# Side-chain swaps in a minibinder against a DUF600 family protein

Our target was a DUF600 family protein from Flavobacteriales. The site was a stretch of strands and adjoining loops, where aromatic side chains lay among polar and charged ones.

Target sequence: MNDFSTHIYNQIVEALPDLVDLQKKNTELLEFHIENEYKSTFGDLYIQTSDDDKIWIKSSFPFTTYEVDSVEELLYILEGLLFNQLFWVISYDDGDWDDTFLMLKDQEIKTEEGFTYKILSWNGKNDKVINA

Starting binder, 65 residues: QSPREYVAENAERLIEEIAEAQGVEFDDFDRPFYRAVLENLAKQAEEFGKDEEQHIKYIKKKFGI

Predicted starting complex, target first:
């Protein structure tokens, strides 16, 4: 694993030592898969680095590829999601997926008529559907 | 057929088309990720009452394929 990716990996493991500490081996880039053991609607998380030193948080559900600007932002979002302090919000326009964005646990969502919003928490305990 | 059946029968082809649209090759880390994405999107489409034709159009538009 290259020096940048090794640094990111070490920061994740230091902040979250209870995660499975095996990333995919024999890679130049970080490819860290976090399985959601709660079996909630919230899918798995994936952390990847790129050749140009970018950092990505990806979710298989909701589908999103989220670029972070720093390891500090990575850990804020990752810890926030895993400890149920941040949630994904999925917006649907007449049943078609429109957007995915983050919300804080106590944040109020601005809704639009005809949209459905699904709020997903890592453990599933804060899951909510809003039909506007 | 349903959105889930369409994805089950066409997942590998759809993954290749998405990779081509992005100008990249997917490895054995990316492929399971996009398979899960396609399966989850199909599940959501069915929950909203979408049929196969509606889902195919949606997928092609969303991923640029």
């Amino acid at each position: 694993m290259n020096d940048f990716s090794t640094h990111i990996y070490n920061q994740i493991v230091e902040a979250l030592p209870d995660l499975v500490d095996l990333q995919k081996k024999n890679t130049e880039l970080l490819e860290f898969h976090i399985e959601n053991e709660y079996k909630s609607t919230f899918g798995d998380l994936y952390i990847q680095t790129s050749d140009d030193d970018k950092i990505w948080i990806k979710s298989s559900f909701p589908f999103t590829t989220y670029e972070v600007d720093s390891v500090e932002e990575l850990l804020y979002i990752l810890e926030g999601l895993l400890f149920n302090q941040l949630f994904w919000v999925i917006s649907y326009d007449d049943g078609d997926w429109d957007d995915t964005f983050l919300m804080l646990k106590d944040q109020e969502i601005k809704t639009e008529e005809g949209f459905t919003y699904k709020i997903l928490s890592w453990n599933g305990k804060n899951d909510k559907v809003i039909n506007a | 057929q349903s959105p889930r059946e369409y994805v089950a029968e066409n997942a590998e082809r759809l993954i290749e088309e998405i990779a081509e649209a992005q100008g990249v090759e997917f490895d054995d880390f990316d492929r399971p990720f996009y398979r899960a994405v396609l399966e989850n999107l199909a599940k959501q489409a069915e929950e909203f009452g979408k049929d196969e034709e509606q889902h195919i159009k949606y997928i092609k538009k969303k991923f640029g394929i």

The binder met this surface mainly through its second helix. All structures and binding effects here were predicted by a model, so please don't take them as experimental results. We compared each candidate with the parent, the best design so far, and only an improvement replaced it.

## F29Y and K50T

In helix 2, binder F29 lay against target E31, F32, H33, Y46 and Q48. The binder's loop residue K50 touched target G95, hydrogen-bonded to the D94 backbone and paired with D96.

With both swaps made, the parent remained the better predicted binder. The candidate's placement was uncertain, so the added hydroxyl and the loss of lysine's charge were both only suspects.

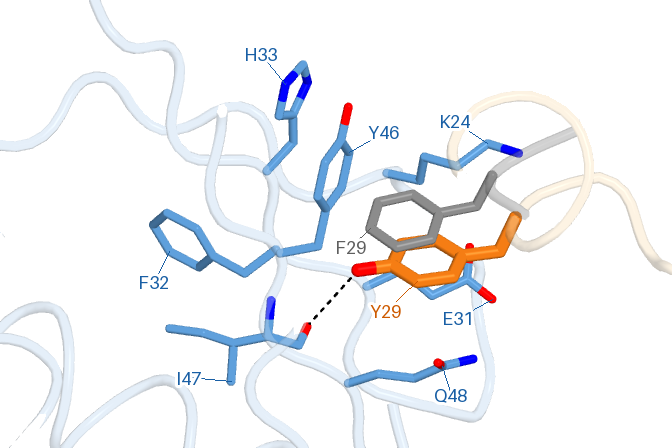
Binder F29Y near target E31, Y46 and Q48, with the old side chain gray, the new one orange and target residues blue. Each close-up shows one of several predicted models, with close polar atoms joined by dashes; a bond that most other predictions lack is treated as absent in the text.

## Q44S

Further along helix 2, binder Q44 rested on target F61 and hydrogen-bonded to Y92 and K118. In simulations, the serine variant was predicted to bind about as favorably as the parent, which stayed. No reliable geometry emerged, but the tie suggested that glutamine's bonds contributed little.

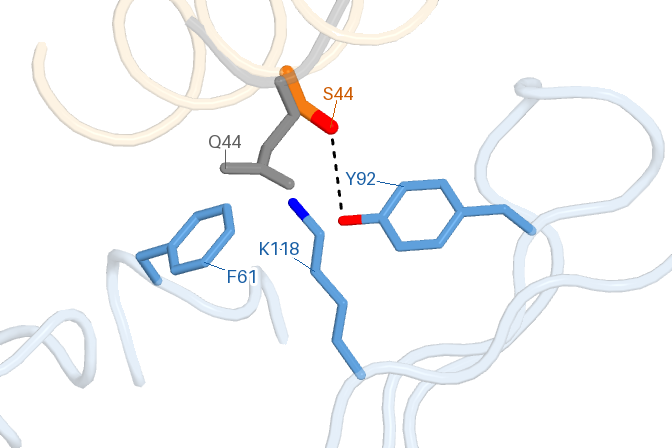
Binder Q44S beside target F61, Y92 and K118.

## N40E and K50R

Binder N40, in helix 2, hydrogen-bonded to the target's S60 backbone and touched F61, while binder K50 paired with target D96. Edited this way, the binder was expected to bind less strongly. Its position was unresolved, though glutamate would lack asparagine's ability to donate a hydrogen bond.

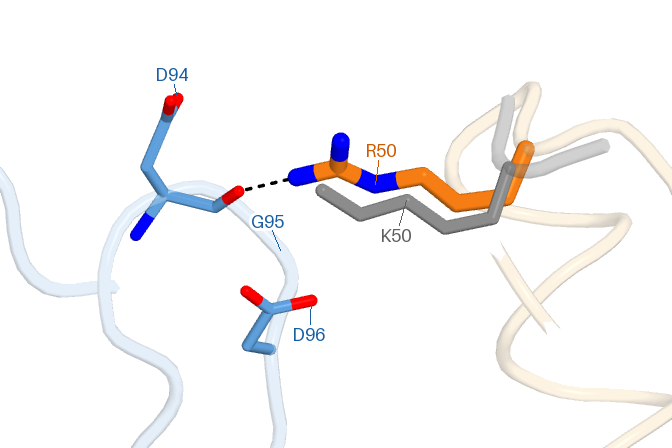
Binder K50R beside target D94, G95 and D96.

## D28E and A36G

These helix 2 positions were peripheral: binder D28 had no lasting partner, and A36 only grazed target S60. The prediction favored the parent. Without a dependable complex, we could only speculate that flexible glycine had weakened the helix.

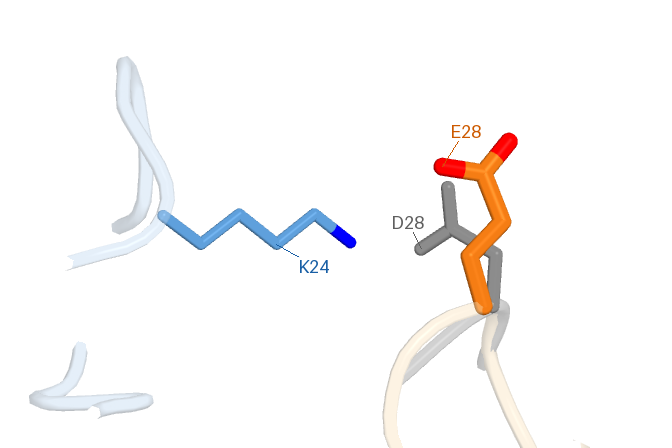
Binder D28E near target K24.

## V37N and N40F

Midway along helix 2, binder V37 sat against target S60 and F63, near the bond from binder N40 to the target backbone. The variant was predicted to bind less favorably than the parent and could not be placed with confidence. Asparagine's modest helix preference or phenylalanine's bulk may have been responsible.

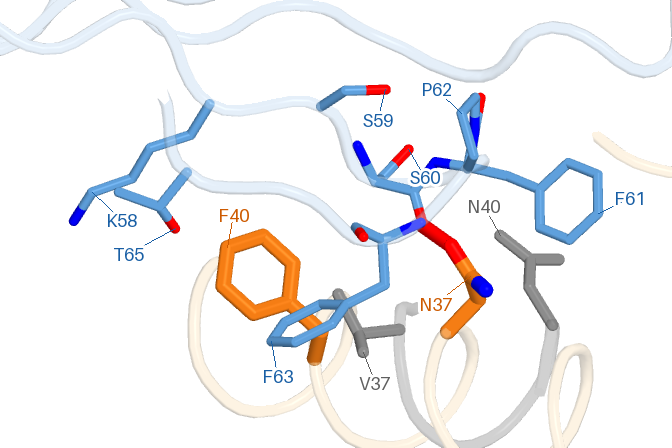
Binder V37N and N40F near target S60, F61 and F63.

## D28Y and N40E

Again, binder D28 had no steady contact to lose, whereas N40 engaged target S60 and F61. These swaps lowered predicted binding and left the new contacts unknown. N40E had now appeared in two setbacks, which cast suspicion on it without isolating it.

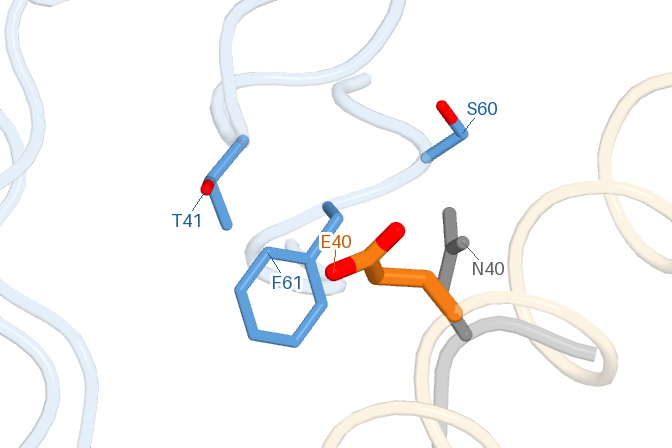
Binder N40E near target T41, S60 and F61.

## A36D and K62V

Binder A36 brushed target S60, and binder K62, over in helix 3, leaned on target W97. With these swaps, the parent was outperformed in the prediction, and both were carried forward.

D36 hydrogen-bonded to target Y46 and pressed against S60, despite the nearby negative charge of target D44. V62 met target F63. The new bond, the nonpolar contact or both could have supplied the gain.

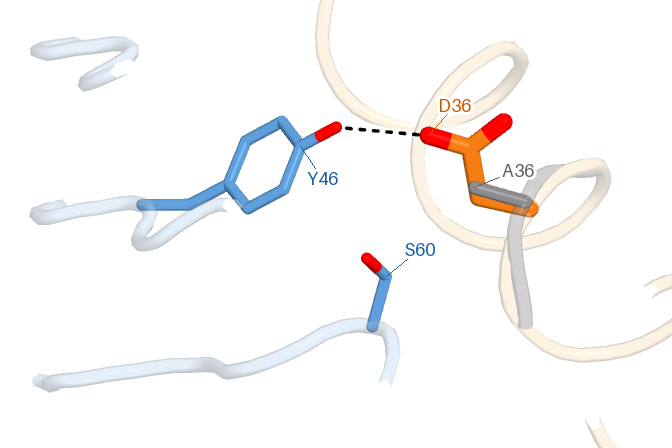
Binder A36D beside target Y46 and S60.

## Q44R and E47R

Binder Q44 contacted target F61, Y92 and K118, and binder E47, a helical turn away, formed a salt bridge with that lysine. In simulations, the double arginine variant was predicted to bind far less favorably than the parent. There was no trustworthy structure, but repulsion from the positive lysine was a plausible cause.

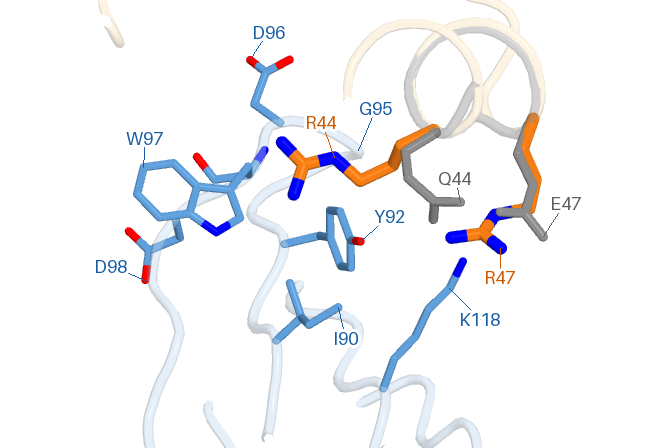
Binder Q44R and E47R, laid onto the parent's pose, near target Y92, D96 and K118.

## N40F and E47W

Here aromatic rings replaced two polar binder groups, the N40 amide at target S60 and the E47 carboxylate at target K118. The edited binder was predicted to bind much more weakly. Its arrangement remained unclear, although lost polar bonds or crowding might explain the drop.

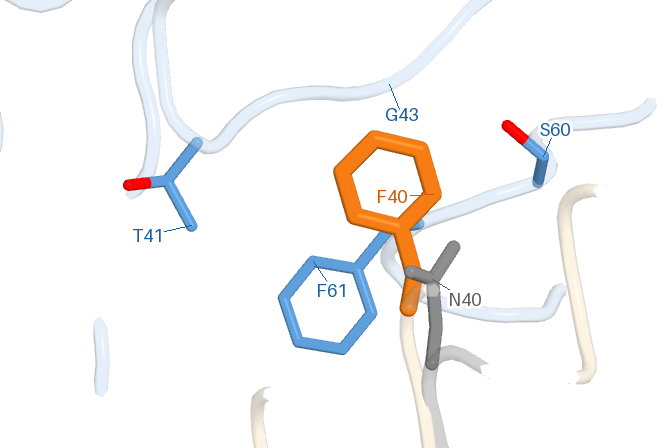
Binder N40F near target T41, G43, S60 and F61.

## V37S and F48M

Binder V37 touched target S60 and F63, while binder F48, late in helix 2, lay on target Y92, G95 and T116. This candidate beat the parent in computed binding and took its place.

S37 kept valine's partners, and M48 kept only Y92. Elsewhere, binder D30 paired with target K58 and binder D36 hydrogen-bonded to target S60, while binder E47 lost its salt bridge. Perhaps the slimmer side chains let the helix settle differently.

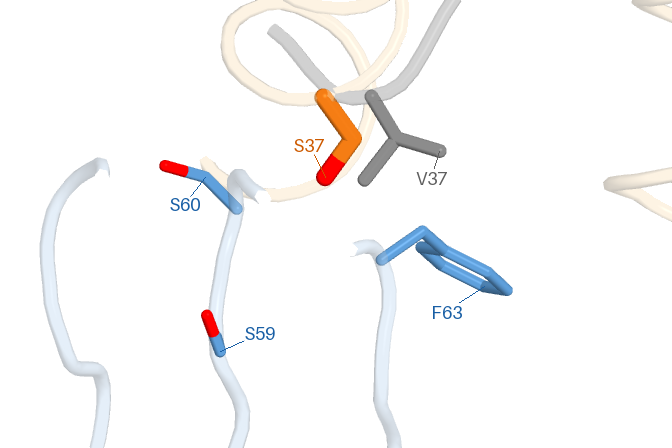
Binder V37S beside target S59, S60 and F63.

## F29N and V62S

Binder F29 covered target E31, F32, Y46 and Q48, and binder V62 now touched target F63 and W97. The modelled variant bound far less favorably than the parent. No clear pose was available, but making both side chains small and polar probably sacrificed nonpolar packing.

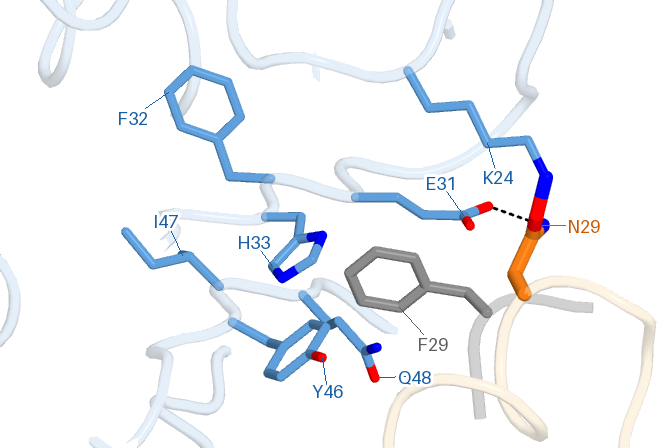
Binder F29N near target E31, F32, Y46 and Q48.

## S37A and Q44E

In this parent, binder S37 met target S60 and F63, and binder Q44 touched only target F61. With both swaps, the binder was expected to bind far more strongly, and it became the parent.

A37 held the same contacts. E44 kept F61, adding a hydrogen bond to target Y92 and a salt bridge with K118. Charge pairing would fit the earlier serine and arginine results, though alanine's liking for helices may also have helped.

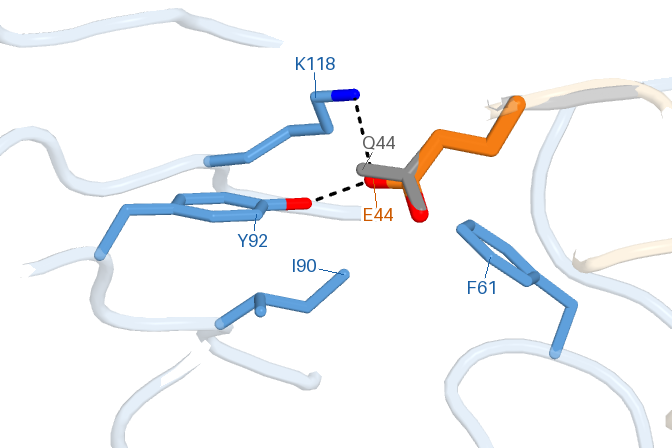
Binder Q44E beside target F61, Y92 and K118.

## F29H and F33L

Binder F29 lay on the target strands, and F33, one turn along, spanned target Y46, K58, S59, S60, F63 and T65. Against this candidate, the parent was by far the better predicted binder.

H29 retained only target E31, while L33 lost target S59, F63 and T65. The smaller replacements apparently could not cover the surface as the phenyl rings had.

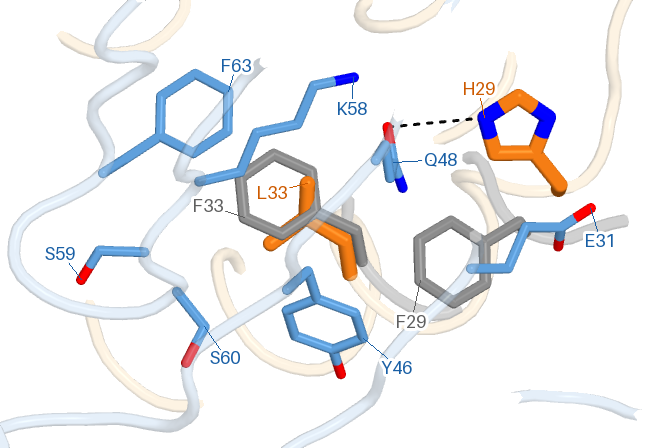
Binder F29H and F33L near target E31, Y46, K58 and F63.

## P32E

Binder P32, in helix 2, made only glancing contact with target Y46. In simulations, the glutamate variant was predicted to bind more favorably than the parent, and so replaced it.

E32 formed a salt bridge with target K24, hydrogen-bonded to H33 and rested on Y46. Here we could credit a single swap, probably acting through those contacts and perhaps through relief of proline's backbone constraint.

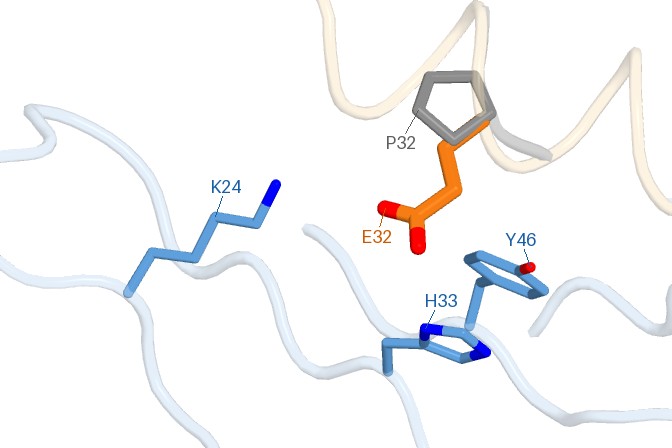
Binder P32E beside target K24, H33 and Y46.

## D27R and N40S

The binder's loop residue D27 sat near the like charge of target E31, and binder N40 now touched only target F61. So edited, the binder was predicted to bind about as strongly, and the parent stayed.

R27 paired with target E31 and touched L29, and S40 kept F61. However, binder E32 lost its contacts with target H33 and Y46, so gains and losses may have cancelled.

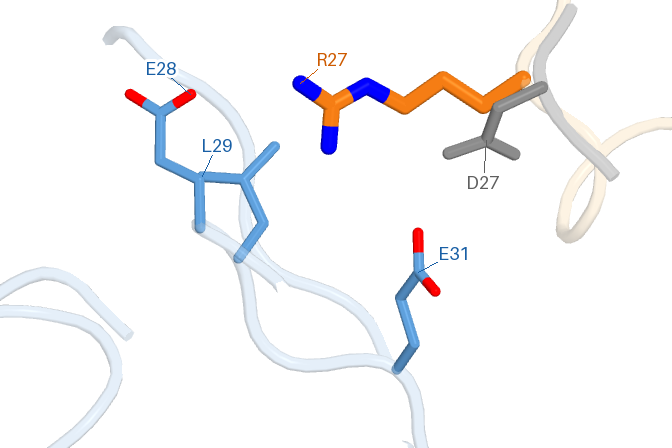
Binder D27R near target E28, L29 and E31.

## R4N and E47S

Neither binder R4, in helix 1, nor E47 had a steady target partner in this parent. The candidate roughly matched the parent in predicted binding and was not kept. Neither new residue engaged the target, which likely explained the tie.

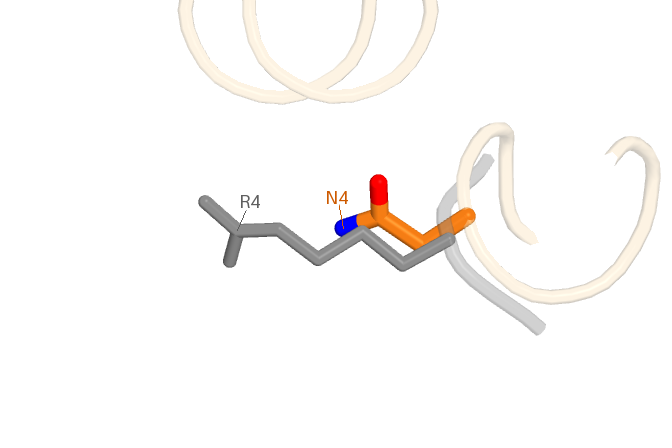
Binder R4N, with no target residue near enough to draw.

## What this target wants from a binder

The best design was the P32E candidate, whose predicted binding was far better than the start's. Altogether it carried P32E, A36D, V37A, Q44E, F48M and K62V.

Final sequence: QSPREYVAENAERLIEEIAEAQGVEFDDFDREFYRDALENLAKEAEEMGKDEEQHIKYIKKVFGI

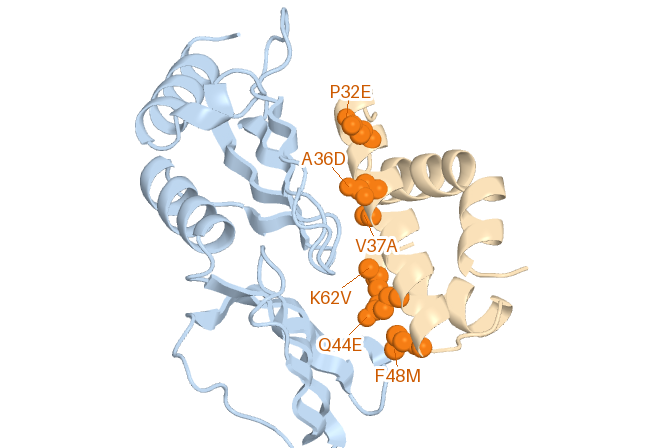
The final complex, with the target pale blue, the binder pale orange and side chains that differ from the start as orange spheres.

So what should you take away? The predictions favored phenylalanines at binder positions 29 and 33, spread over the strands around target Y46. Around them, they favored acidic side chains with specific partners: binder E32 for target K24 and H33, binder D36 for target Y46 and S60, and binder E44 for target Y92 and K118. The preferred design also had a small alanine at 37, methionine at 48 against target Y92, and valine at 62 against target F63 and W97.

The predictions disfavored candidates that shrank the central rings, put arginines near target K118, or placed glutamate or phenylalanine at binder position 40. Most of those swaps came in pairs, so the evidence was firmer for the combinations than for any one residue.